The target is a gamma-butyrobetaine hydroxylase-like N-terminal domain-containing protein from Pseudomonadota.

Target sequence: MSAPRPIDIVLHRASHVLEIAWEDGLRHRLPFEYLRVESPSAEVQGHGPGQKVLVAGKRDVGIDAIEPVGHYAVLLRFDDGHASGLFSWPYLRQLGEEQESRWAGYLAALEAAGLSR

Starting minibinder: MPLYVLIIYQRFKDGDVRRGIAYGIPESKIKANIYKVFSNQGYDITEKELEKVHKDVLKDGIAELEAEEFSFIILLSLQ

Backbone model:
Amino acid sequence: MSAPRPIDIVLHRASHVLEIAWEDGLRHRLPFEYLRVESPSAEVQGHGPGQKVLVAGKRDVGIDAIEPVGHYAVLLRFDDGHASGLFSWPYLRQLGEEQESRWAGYLAALEAAGLSR
Amino acid sequence: MPLYVLIIYQRFKDGDVRRGIAYGIPESKIKANIYKVFSNQGYDITEKELEKVHKDVLKDGIAELEAEEFSFIILLSLQ
Repeated sequence: MSAPRPIDIVLHRASHVLEIAWEDGLRHRLPFEYLRVESPSAEVQGHGPGQKVLVAGKRDVGIDAIEPVGHYAVLLRFDDGHASGLFSWPYLRQLGEEQESRWAGYLAALEAAGLSR
Repeated sequence: MPLYVLIIYQRFKDGDVRRGIAYGIPESKIKANIYKVFSNQGYDITEKELEKVHKDVLKDGIAELEAEEFSFIILLSLQ
């Protein structure tokens, strides 16, 4: 079974949400903060497993632009200057499917580090 | 037989942006898919508008449509 592709992508600038409808009928709403702290960029993920950077202070981050890259990804241009994350369709799908668990883990990591959103 | 990808970008006055995408389109179905994606985006495209957009994307790979509340850019490319 091939991975589903997006058929509708809405950038909700006022509510800070990226909405994706997939060709298999599912739909995800991904907050900009969530996308920022889960960015696939090496700046966030590091150079290998376990090297992910805990990014804080992004509660109100916006997205200025969304640019297609080939037929497989989008580049998100965040208003804090972060524009190096290529969000592939499989990664966006994974973020949508794992949203609750990833967000809970992020909040727990912030608390453990004495940081805030 | 070539297949196309159709993307319709919709820009709202408040800065929201929407992208409707259709994949795997044979040339004979391009016009029908333009209509379908506009309908999914909530825009009731007129026949006159549809004919112009269809003609422009076949010629140039791109079309523009300006409406009262928002604007559209329509892209057609080989898959």

All structures and binding outcomes here come from computed predictions, not measurements.

The first candidate is R18Y/Y23L, under which predicted affinity falls far below that of the starting design. Both positions lie on binder strand 2, where R18 forms a salt bridge with target D8 and rests on V10, while Y23 lies against target R5 and P6 and hydrogen-bonds to the P6 backbone. The mutant has no reliable pose, and either mutation could be responsible. The starting design remains the current lead.

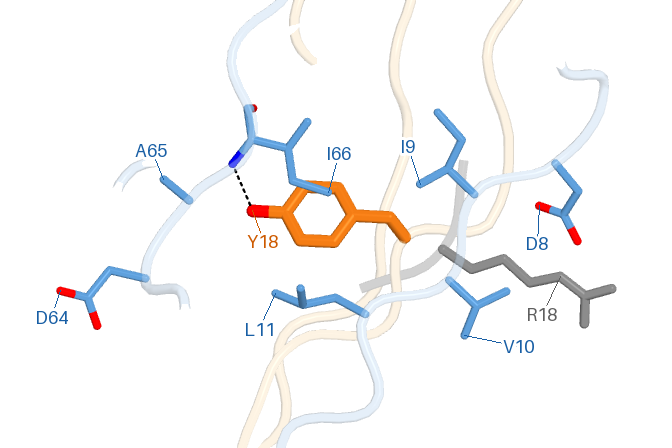
R18Y near target D8, V10 and I66, with the old side chain in gray, the new one in orange and target residues in blue. Throughout, dashed lines are the polar contacts of just the one model drawn; a bond that most other predictions lack is treated as absent in the text.

The R19I variant's predicted affinity decreases sharply. In the current lead, R19 on strand 2 pairs its backbone with target I9, touches target I66 and hydrogen-bonds to the I66 backbone. An isoleucine side chain cannot donate a hydrogen bond, which may matter here, but the modelled complex is too uncertain to tell.

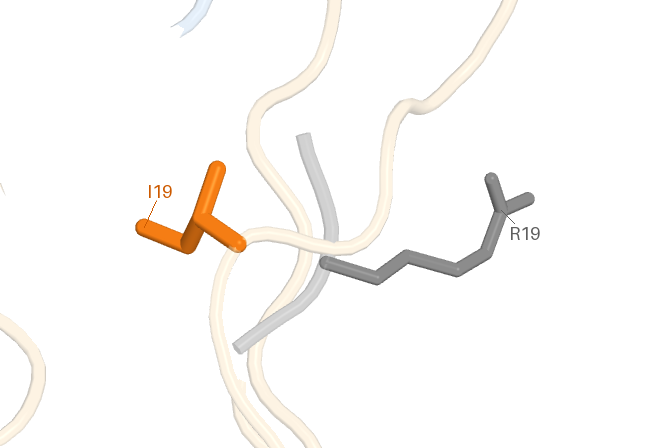
R19I, with the old binder laid onto the new pose and no target residue close enough to draw.

Taken as a pair, G20Y/Y23K appears to strongly disfavor binding in the prediction. G20 on strand 2 only grazes target I7 and D8, and tyrosine adds considerable bulk there. Lysine at 23 replaces a ring with a positive charge next to target R5. Crowding and repulsion are both plausible, though the binder cannot be placed with confidence.

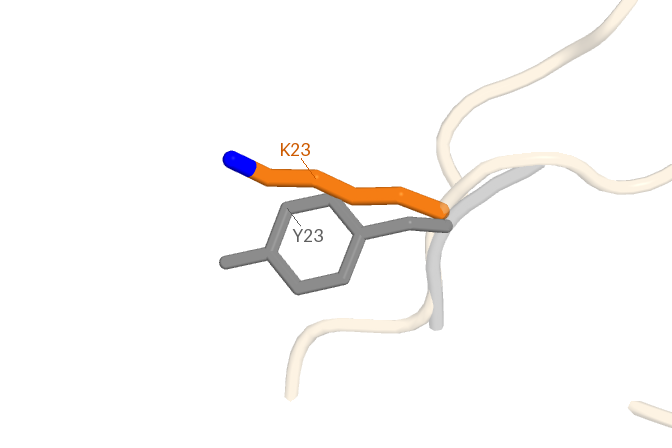
Y23K, with the old binder overlaid on the new pose and no target residue within drawing range.

For D16V/R18Y, the predicted result is a large loss of binding relative to the current lead. D16 on strand 2 sits against target H12 and hydrogen-bonds to the R13 backbone. Valine has no polar side-chain group, and tyrosine at 18 cannot form the salt bridge with target D8. No trustworthy pose emerges, and neither mutation is isolated.

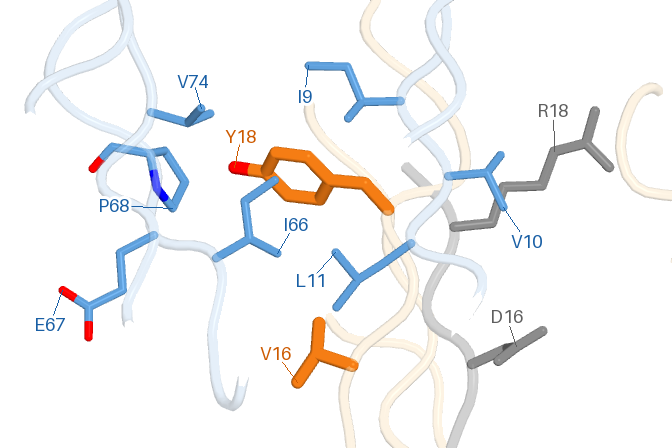
R18Y and D16V, shown with target V10, L11, I66 and P68.

Y9V is predicted to bind far more tightly than the current lead. Y9 on strand 1 only brushes target P68, and the valine makes no lasting target contact, so direct contacts do not explain the gain. A smaller, β-branched residue may suit the strand or let the binder's sheet settle against the target. This candidate becomes the current lead.

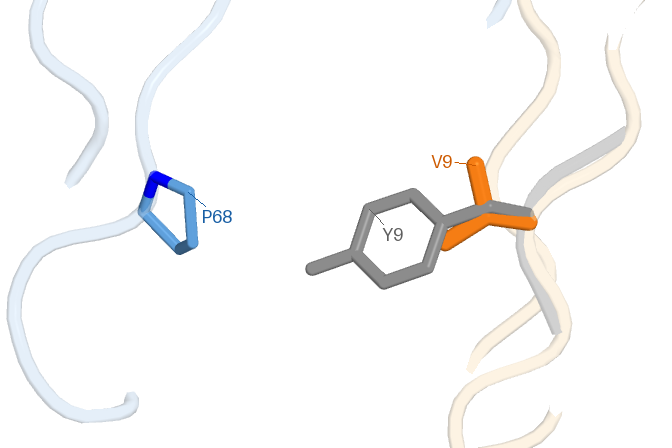
Y9V beside target P68.

In the modelled complex, D16E/I21F is a strongly affinity-reducing change. On strand 2, residue 16 gives up target H12 and the hydrogen bond to R13, and leans on V10 instead. F21 keeps the isoleucine's backbone pairing with target I7 and its contacts with P6 and I7, and also reaches I9 and W89. Binder R19 shifts from target P68 to I66. The lost hydrogen bond or the ring's bulk may outweigh the added contacts.

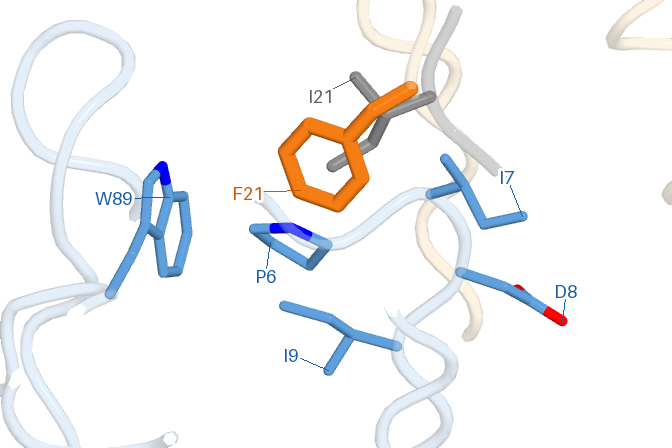
I21F among target P6, I7, I9 and W89.

Under V5Y, predicted affinity goes down. Both side chains at this strand 1 position lie against target H71, so the larger ring finds no new partner, while binder R19 loses its contact with target P68. The tyrosine may nudge the sheet out of its preferred position.

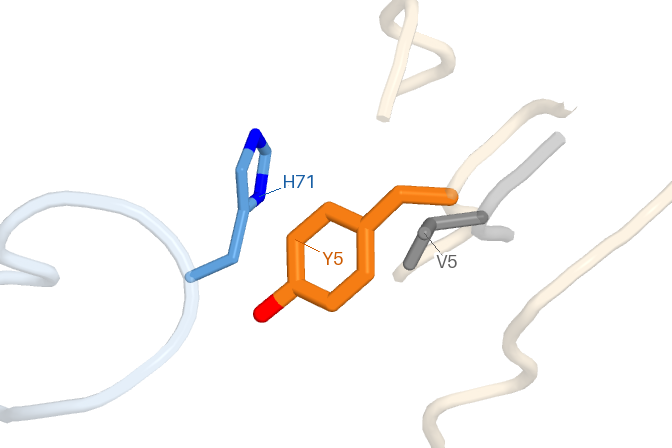
V5Y beside target H71.

The V5S variant's predicted affinity decreases steeply. Serine is small and polar, and it does not hold the contact that valine makes with target H71. Together with the tyrosine result, this suggests that position 5 needs a compact nonpolar side chain. The current lead keeps V5.

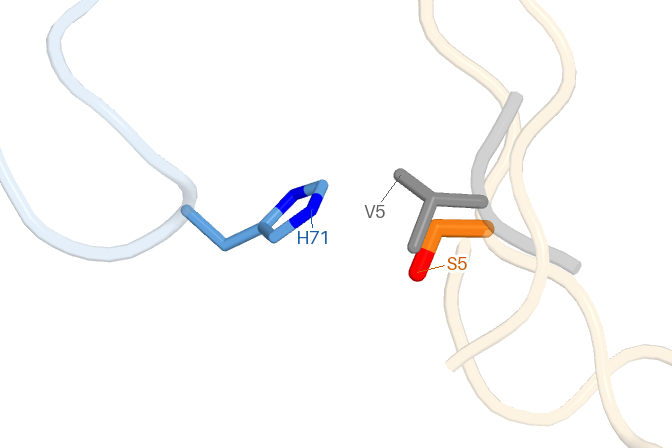
V5S beside target H71.

Taken on its own, Y23E is predicted to strongly disfavor binding. Glutamate might seem a good partner for target R5, but it removes the ring that covers R5 and P6, and no dependable pose remains. The likely lesson is that a broad aromatic surface matters more here than an opposite charge.

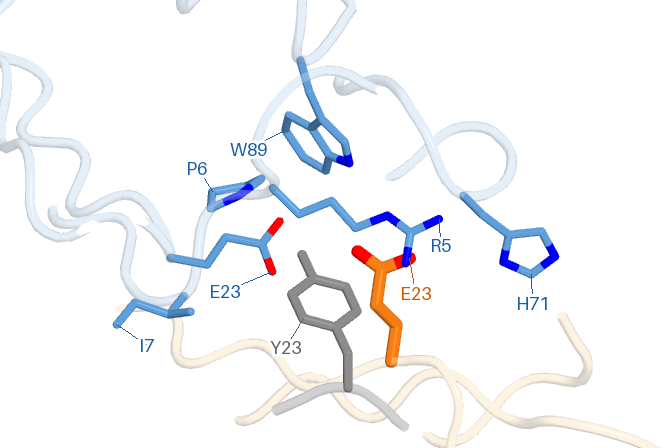
Y23E, shown with target R5, P6, H71 and W89.

For D14N/Y23W, the computed result is a gain in binding over the current lead. W23 keeps the contact with target R5 and the hydrogen bond to the P6 backbone, and trades packing against P6 for H71. Binder I21 gains target I9, while binder R19 loses target P68. Loop residue 14 has no stable target contact in either form, which points toward the tryptophan without proving its role. Both mutations are carried forward.

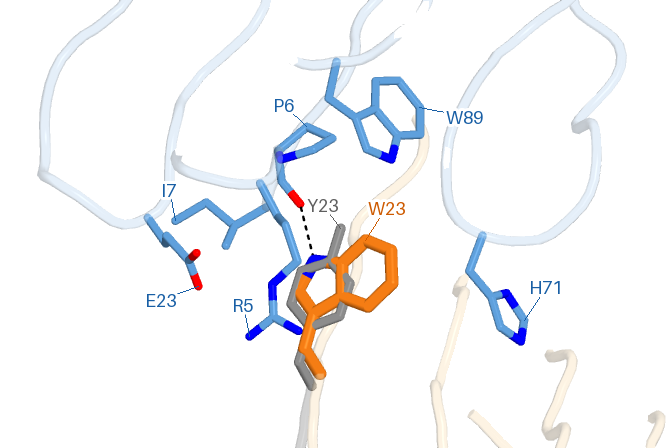
Y23W, shown with target R5, P6, H71 and W89.

I21V/L78P is expected to bind more loosely than the current lead. V21 retains its backbone pairing and packing with target I7 but, one carbon shorter, no longer reaches P6 or I9. On strand 4, residue 78 keeps its backbone hydrogen bond to target H71. The cost could come from thinner packing at 21, from proline straining the strand, or from both.

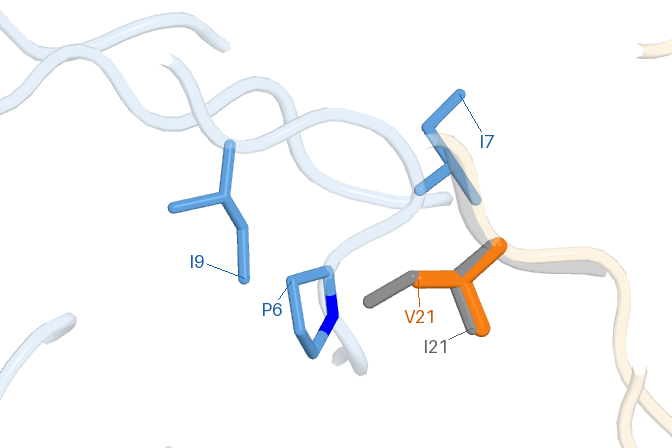
I21V with target P6, I7 and I9.

Made in the current lead, R19I is an affinity-enhancing change in the modelled complex. I19 preserves the backbone pairing with target I9, gives up the hydrogen bond to I66, and nestles against both I66 and P68. On strand 1, binder I7 gains target P68 and H71, and binder V9 gains P68. Packing is lost between binder D16, R18 and I21 and target H12, D8 and I7, respectively.

The same mutation fared far worse in the starting design, which lacks Y9V, D14N and Y23W. One inference is that isoleucine can join a hydrophobic cluster around target P68 only once the bulky binder Y9 is gone. R19I is carried forward.

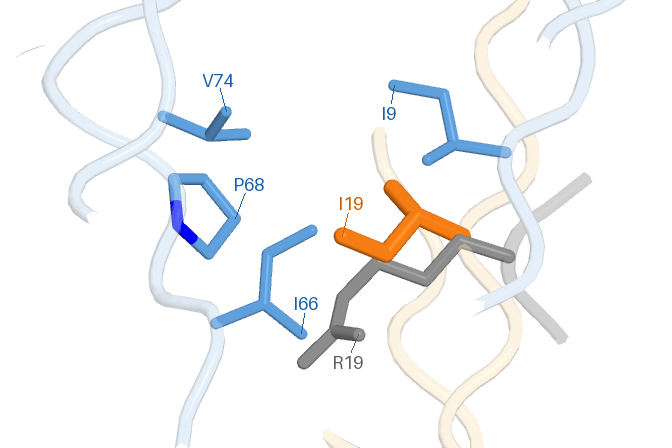
R19I with target I9, I66, P68 and V74.

Under S77E, predicted affinity holds steady. S77 on strand 4 hydrogen-bonds to target H71. Glutamate does so too, adds a bond to the H71 backbone and touches G70, while binder I7 loses target P68. That loss, or the cost of partly burying a charge, may cancel the new contacts. The current lead keeps serine.

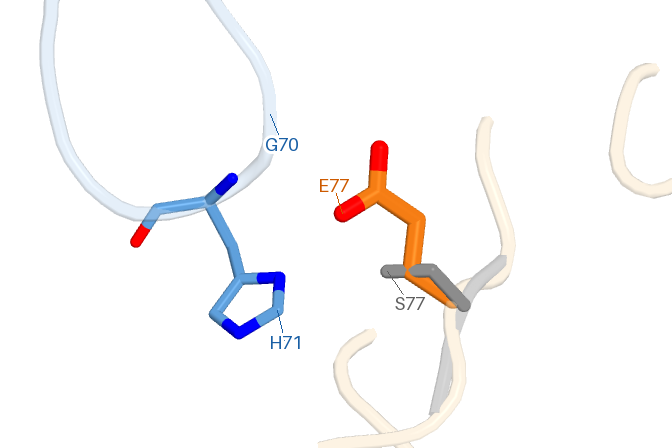
S77E beside target G70 and H71.

The W23Y/E27L variant's predicted affinity is maintained. In the current lead, W23 touches target R5, H71 and W89. Tyrosine covers R5 and P6 instead, and both rings hydrogen-bond to the P6 backbone. Residue 27 on helix 1 has no persistent target contact before or after. Either aromatic seems adequate in this background, unless E27L masks a difference. Neither mutation is kept.

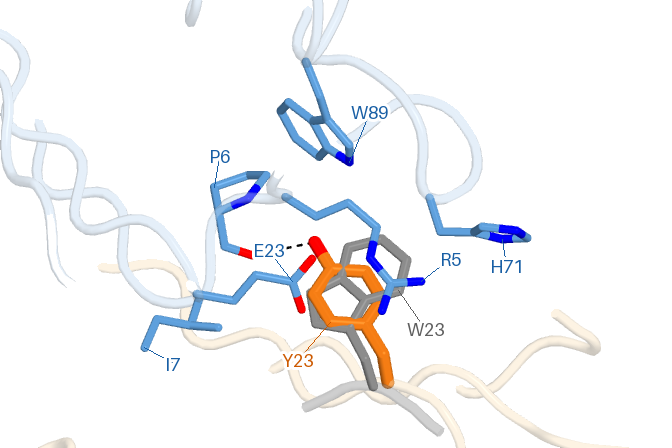
W23Y, shown with target R5, P6, H71 and W89.

Taken on its own, V17A appears binding-neutral in the prediction. Alanine on strand 2 keeps the backbone pairing and packing with target L11 but falls short of I66. Binder R11 and N14 gain hydrogen bonds to target I66 and R13, respectively, and binder L75 loses target P68. Position 17 probably contributes mainly through its backbone. The current lead is unchanged.

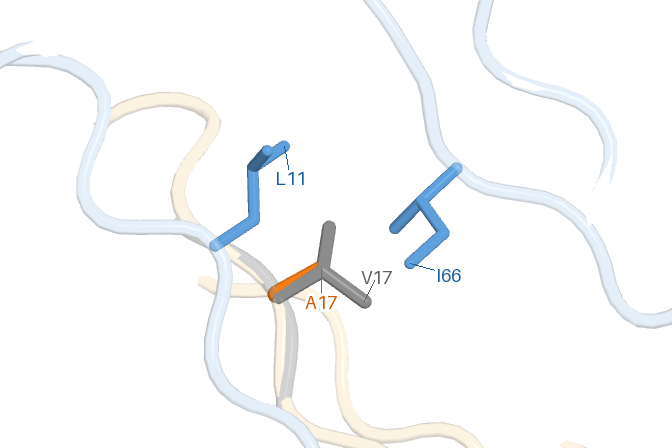
V17A with target L11 and I66.

For I19V/I21L, the predicted result is binding on a par with the current lead. Both strand 2 residues keep their backbone pairing. V19 loses its packing against target I66 and P68, whereas L21 adds target P6, I7 and I9 to the existing contact with W89. The two effects may offset each other, and the pair is not carried forward.

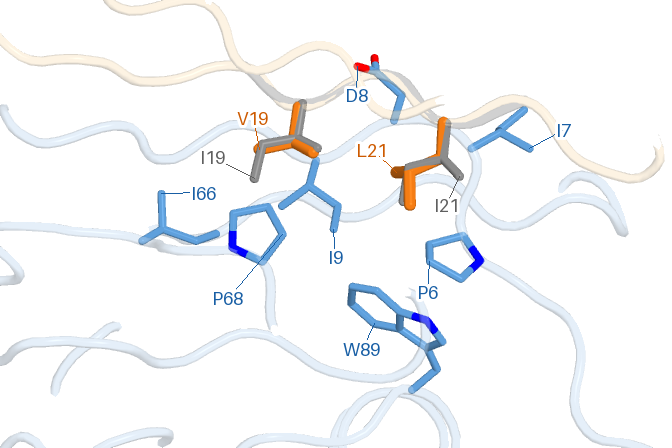
I21L and I19V with target P6, I7, I9, I66, P68 and W89.

The best design overall carries Y9V/D14N/R19I/Y23W. It has a confidently modelled interface and is predicted to bind far better than the starting design.

Final sequence: MPLYVLIIVQRFKNGDVRIGIAWGIPESKIKANIYKVFSNQGYDITEKELEKVHKDVLKDGIAELEAEEFSFIILLSLQ

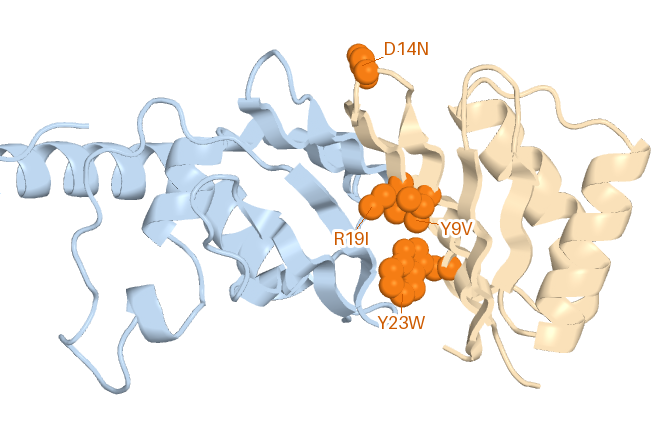
The whole final complex, with the target in pale blue, the binder in pale orange and the side chains that differ from the start as orange spheres.

The predictions favor a binder that pairs a strand with the target's own, joining the backbones of binder residues 17, 19 and 21 to target L11, I9 and I7. Position 17 accepts valine or alanine. Position 21 suits isoleucine, or leucine alongside V19, while candidates with valine or phenylalanine there fare worse, each with a second mutation. Position 23 favors an aromatic hydrogen-bond donor, tryptophan or tyrosine, against target R5 and the P6 backbone. Binder D16 and R18 supply polar contacts to target R13 and D8 and seem worth keeping, although neither is changed alone.

Beside the paired strands, the predictions favor aliphatic side chains at binder positions 5, 7, 9, 19 and 75 over target I66, P68 and H71, with serine or glutamate at 77 hydrogen-bonding to H71. They argue against tyrosine at 5 or 9, serine at 5 and glutamate at 23. Isoleucine at 19 depends on its surroundings, and is favored only in the background that already has binder V9, N14 and W23.